Engineer: The target is a bacterial putative pterin-4-alpha-carbinolamine dehydratase: MKRLSERAFEKLNNASKALKNNEVLEYLHQLDNWIIAKEGETSQLHKSYKFKNFIEALEFTNRIGAIAEEYNHHPAILTEWGKVEVRWWTHSVGGLHLNDFIMAEKSDGLLR

The starting nanobody, numbered sequentially rather than by an antibody scheme: QVQLQESGGGLVQAGGSLRLSCAASRSVSRYHQMNWYRQPPGMQRELVATILEDDYPIYADSVKGRFTISRDRARNTVYLQMNSLKPEDTGVYYCNAIVELSRGYAQKSYWGQGTQVTVSS

Analyst: Every structure and binding effect here is predicted, not measured.

Engineer: Would T50I+I58G+E100Q strengthen the binder's grip? In CDR2, Thr50 grazes target Leu25 and Ile58 rests against Asn21 and Leu25. In CDR3, Glu100 forms a salt bridge with target Lys83.

Analyst: No, the predicted grip is far weaker, with no reliable pose. Glycine may leave the target's helix uncovered, but the three mutations can't be separated.

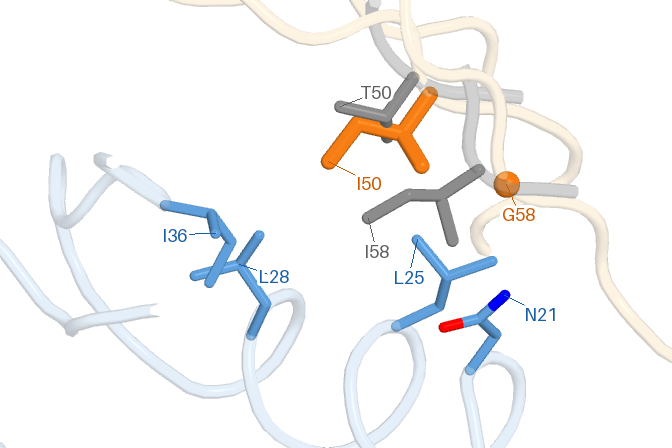
I58G and T50I near target Asn21 and Leu25, with old side chains gray, new ones orange and target residues blue. Only one of the repeated predictions is pictured each time, with dashes for its possible hydrogen bonds; the text follows the consensus of the predictions, so the two can differ.

Engineer: Is Y56D+Q107F bad news? Tyr56 in CDR2 brushes target Lys38. Gln107 in CDR3 hydrogen-bonds to target Asn33 and His46 and lies against Lys47.

Analyst: No, predicted binding rises, and this becomes the template, our best design so far. Binder Asp56 and Asp54 pair with Lys38, although Glu100 loses its salt bridge. Phe107 covers target Ile35, His46, Lys47 and Ser48, bonding backbone to backbone with Ser48. Both charge pairing and broader packing could contribute.

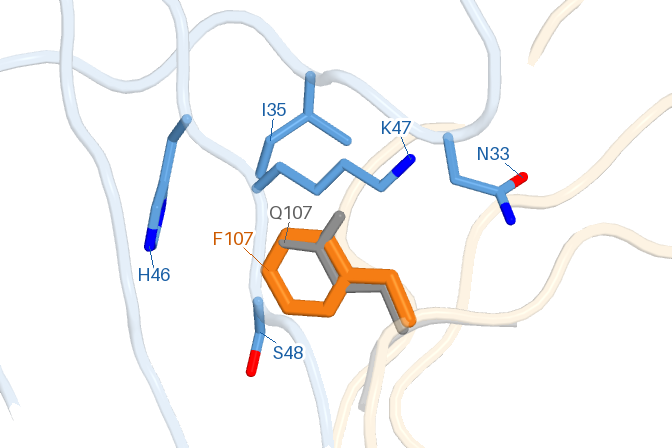
Q107F beside target Ile35, His46, Lys47 and Ser48.

Engineer: Should G104Y+Y105G+K108Q, all in CDR3, be considered a downgrade? Gly104 only skims target Lys50 and Lys83, Tyr105 skims Ser48, and Lys108 skims Asn33.

Analyst: No, a predicted upgrade, and the new template. Tyr104 lightly reaches target residues 80 to 82 too, while Gln108 stays peripheral. The backbones of binder Gly105 and Arg103 bond to Ser48 and Lys83 respectively, and Glu100 regains Lys83, though near the like-charged target Glu85. Relocating the bulky ring may let the loop settle closer.

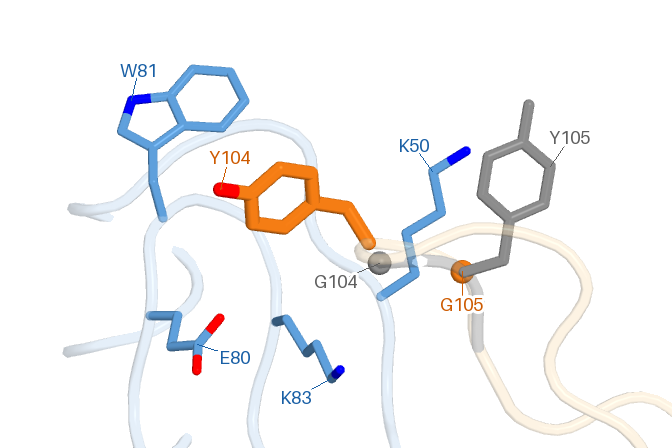
G104Y and Y105G near target Lys50, Glu80, Trp81 and Lys83.

Engineer: Does T50K+I58W make the binder less effective? Both old residues now lean on target Leu25, and Ile58 also on Asn21.

Analyst: Yes, far less effective in the prediction, with no trustworthy pose. A charge and a large ring probably fit this hydrophobic spot poorly, though either could be responsible. The template stays.

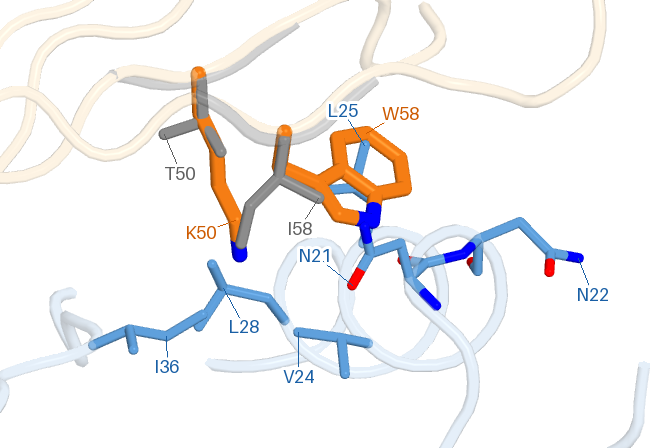
I58W and T50K overlaid on the earlier design's pose, near target Asn21 and Leu25.

Engineer: Does Y104F+F107R hold on more tightly? Tyr104 has light contacts around target Trp81, and Phe107 spans Ile35 and residues 46 to 48.

Analyst: Seemingly not; the modelled grip stays similar, so neither is kept. Phe104 only brushes Lys50. Arg107 gives up the Ser48 bond but lies along Ile35 and Lys47 and hydrogen-bonds to Asn33 and His46, which may compensate.

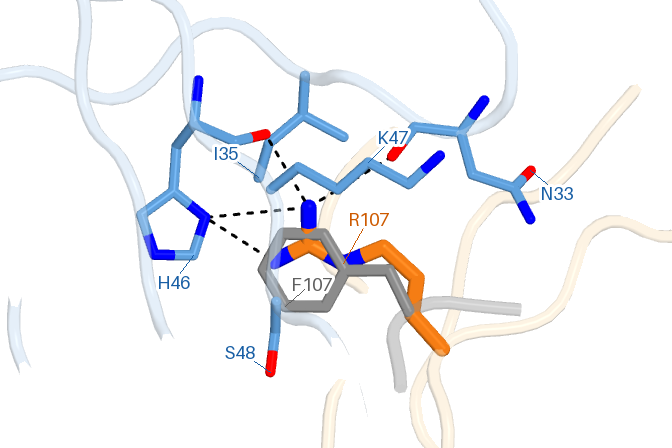
F107R among target Asn33, Ile35, His46 and Lys47.

Engineer: Does Q33L raise, lower or preserve binding? Binder Gln33, in CDR1, sits against target Ile35 and hydrogen-bonds to the Ile36 backbone.

Analyst: It lowers predicted binding sharply. Leucine still touches Ile35 but cannot make that bond, and Phe107 loses its backbone bond to target Asn33. The glutamine amide likely anchors the binder to this strand.

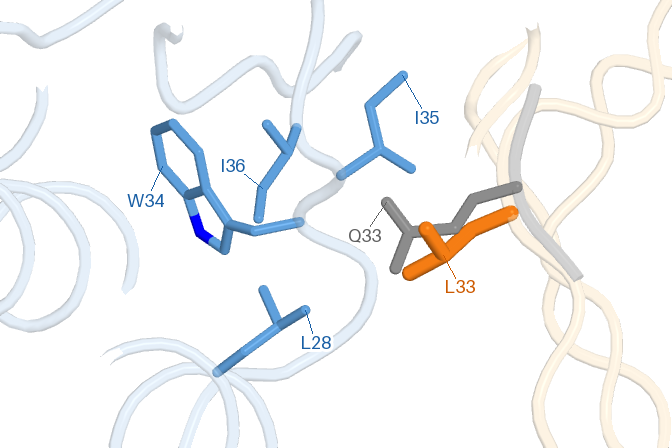
Q33L beside target Ile35 and Ile36.

Engineer: Would D54W+E100L+Y104E strengthen the grip? Asp54 in CDR2 pairs with target Lys38, Glu100 pairs with Lys83, and Tyr104 grazes the Trp81 loop.

Analyst: No, the computed grip weakens. Trp54 lies across target residues 36 to 38, Leu100 finds no steady partner, and Glu104 merely brushes Lys50 and Lys83. Binder Asp56 also lets go of Lys38, so the added packing may not repay the lost salt bridges.

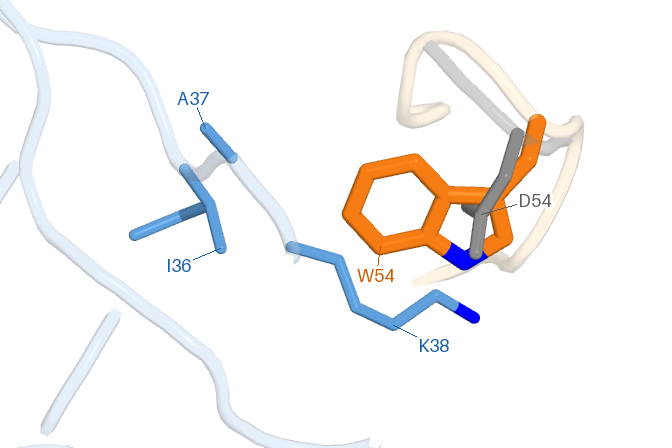
D54W against target Ile36, Ala37 and Lys38.

Engineer: Is F107H bad news? It replaces the ring covering target Ile35, His46, Lys47 and Ser48.

Analyst: No, the prediction is neutral, and Phe107 stays. Histidine keeps that packing and adds a side-chain bond to the target's Asn33 backbone, while binder Gly105 loses its Ser48 bond. A polar ring apparently serves as well.

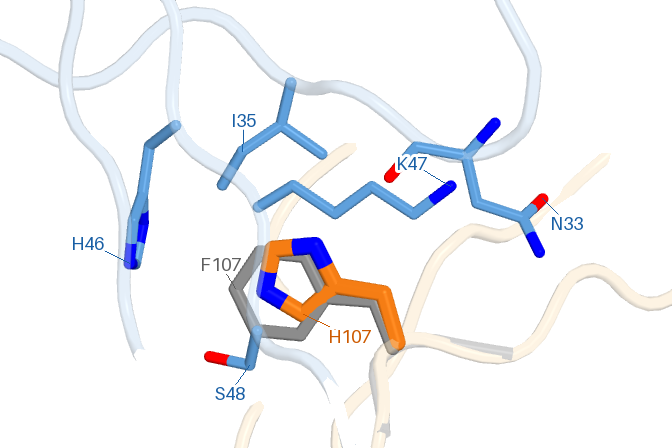
F107H beside target Asn33, Ile35, His46 and Ser48.

Engineer: Is E100D+G105A a downgrade? Glu100 sits by target Lys83 and Glu85, and Gly105 bonds to Ser48.

Analyst: No, a lateral move by prediction, and it isn't adopted. The shorter Asp100 has no stable contact, Ala105 only grazes Ser48 and Lys83, and binder Ala106 picks up Lys50. The Lys83 salt bridge may be worth little with a repelling Glu85 alongside.

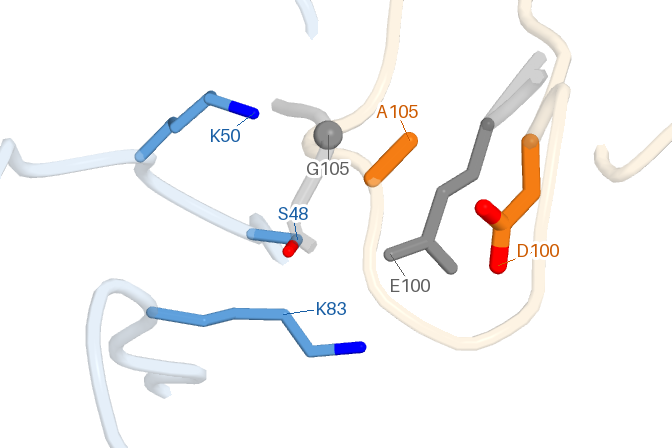
G105A and E100D near target Ser48, Lys50 and Lys83.

Engineer: Does V28M+E100Q make the binder less effective? Val28 in CDR1 has no lasting target contact, while Glu100 has that mix of attraction and repulsion.

Analyst: No, it is predicted to be more effective and becomes the template. Met28 remains off the interface. Gln100 hydrogen-bonds to target Ser48, and the binder's Ser109 backbone bonds to Asn33. A neutral amide plausibly avoids repulsion while still bonding, though Met28 could act indirectly. E100Q was also in the first variant, whose loss may therefore trace to its CDR2 mutations.

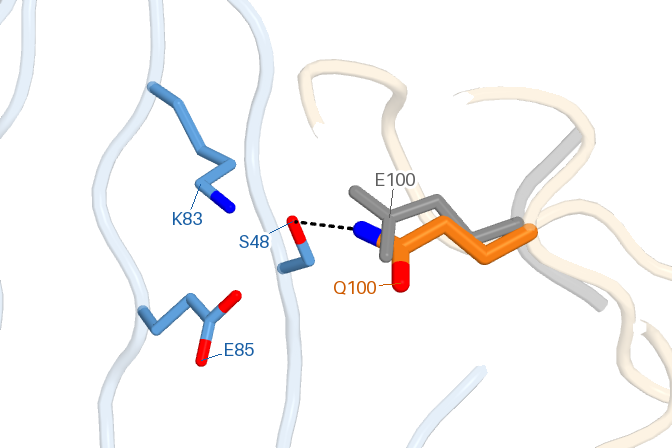
E100Q among target Ser48, Lys83 and Glu85.

Engineer: Does I58Q+A106D hold on more tightly? Ile58 contacts target Asn21 and Leu25, and Ala106 in CDR3 rests on Tyr49.

Analyst: Seemingly not; the predicted grip loosens greatly. Gln58 keeps both neighbours, and Asp106 touches Tyr49 and Lys50, so contacts alone don't explain it. Polar groups against leucine or tyrosine may be costly to strip of water.

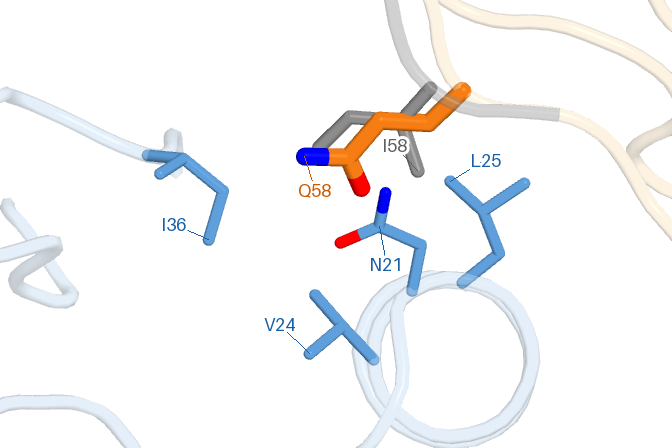
I58Q near target Asn21 and Leu25.

Engineer: Does H32K raise, lower or preserve binding? His32 in CDR1 leans on target Ile35.

Analyst: It raises predicted binding, so Lys32 joins the template. Lysine leans on the same residue and no new contact appears, leaving the gain unexplained.

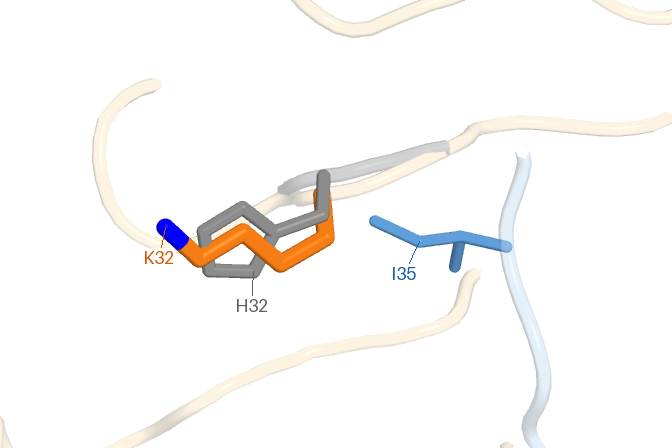
H32K beside target Ile35.

Engineer: Would Y59F+Y104F strengthen the grip? Tyr59, by CDR2, skims target Asn21 and Leu25, and Tyr104 skims the Trp81 loop.

Analyst: No, computed binding stays roughly where it was, as does the template. Phe59 brushes Asn22 and Leu25, and Phe104 keeps most of its light contacts. Neither hydroxyl seems important.

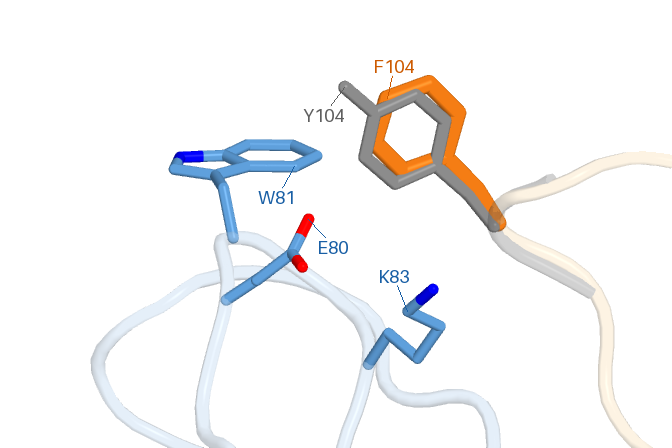
Y104F near target Glu80, Trp81 and Lys83.

Engineer: Is F107I+S109L bad news? Phe107 covers target Ile35 and residues 46 to 48, and Ser109 in CDR3 bonds through its backbone to Asn33.

Analyst: Yes, predicted binding suffers badly, and no dependable pose emerges. Branched isoleucine may fit poorly where a flat ring lay, or Leu109 may crowd Asn33.

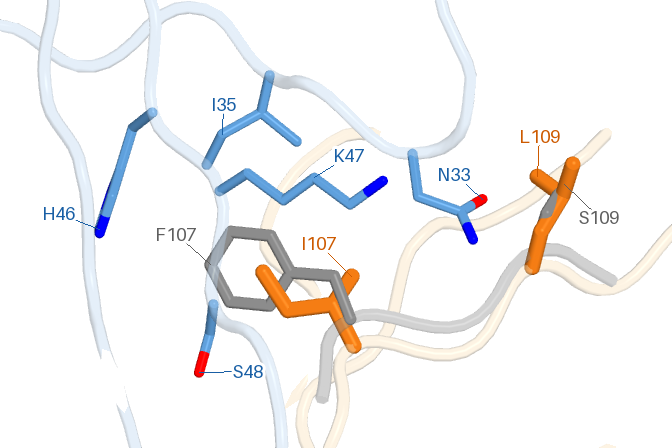
F107I and S109L overlaid on the earlier design's pose, near target Asn33, Ile35 and His46.

Engineer: Is F107M alone a downgrade, given the ring's packing and the backbone bonds to target Asn33 and Ser48?

Analyst: Yes, a predicted downgrade. Met107 retains those contacts, but binder Ala106 slips off Tyr49. Phenylalanine, histidine and arginine all end in flat groups, so shape may matter more here than hydrophobicity.

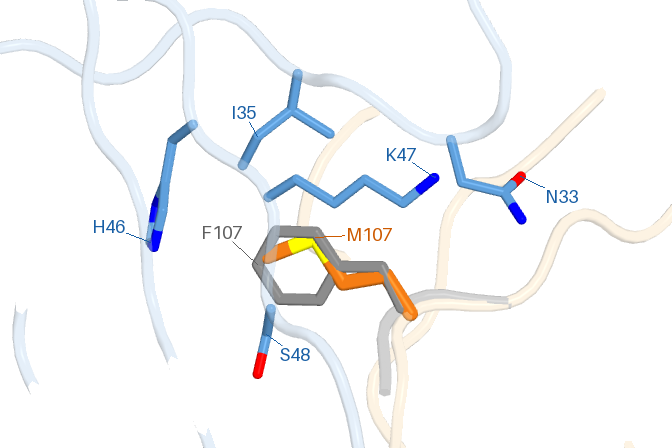
F107M among target Ile35, His46, Lys47 and Ser48.

Engineer: Does A106P make the binder less effective? Ala106 rests on target Tyr49.

Analyst: No, it is modelled as about equally effective, so alanine stays. Proline rests on Lys50 instead, apparently an even exchange.

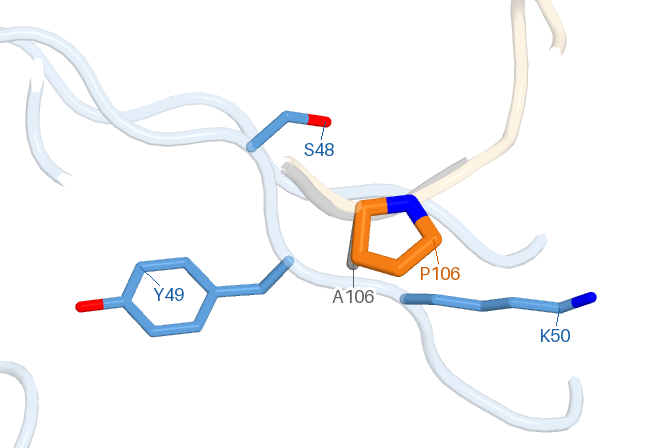
A106P near target Tyr49 and Lys50.

Engineer: Which design is best overall?

Analyst: The template carrying V28M+H32K+Y56D+E100Q+G104Y+Y105G+Q107F+K108Q. It is predicted to bind far better than the start, with a confidently modelled interface: QVQLQESGGGLVQAGGSLRLSCAASRSMSRYKQMNWYRQPPGMQRELVATILEDDDPIYADSVKGRFTISRDRARNTVYLQMNSLKPEDTGVYYCNAIVQLSRYGAFQSYWGQGTQVTVSS

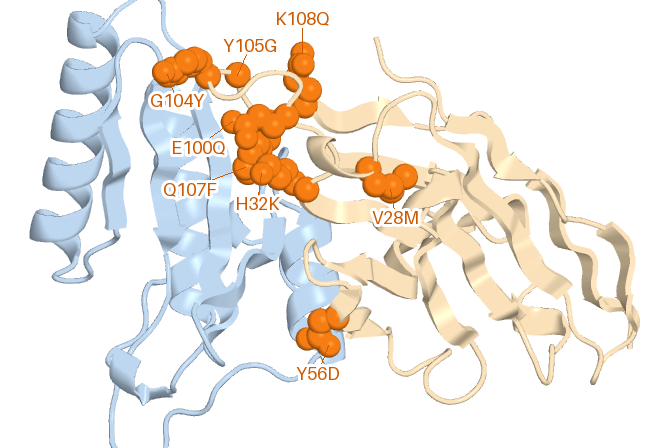
The whole final complex, with the target pale blue, the binder pale orange and side chains that differ from the start as orange spheres.

Engineer: What does this target want from a binder?

Analyst: Along the target's strands, the predictions favor binder Gln33 bonding to the Ile36 backbone, Lys32 against Ile35, and a flat side chain at 107 over Ile35 and residues 46 to 48. Though tested only in combinations, an acid at 56 facing target Lys38, neutral glutamine at 100 bonding to Ser48, and Ile58 against Leu25 also look favorable. Binder positions 59, 104 and 106 tolerate modest changes.

The predictions argue against leucine at 33 and methionine at 107. Less certainly, they discourage isoleucine at 107, stripping away the acids that face Lys38, or disturbing Thr50 and Ile58, since every variant altering Ile58 fares far worse.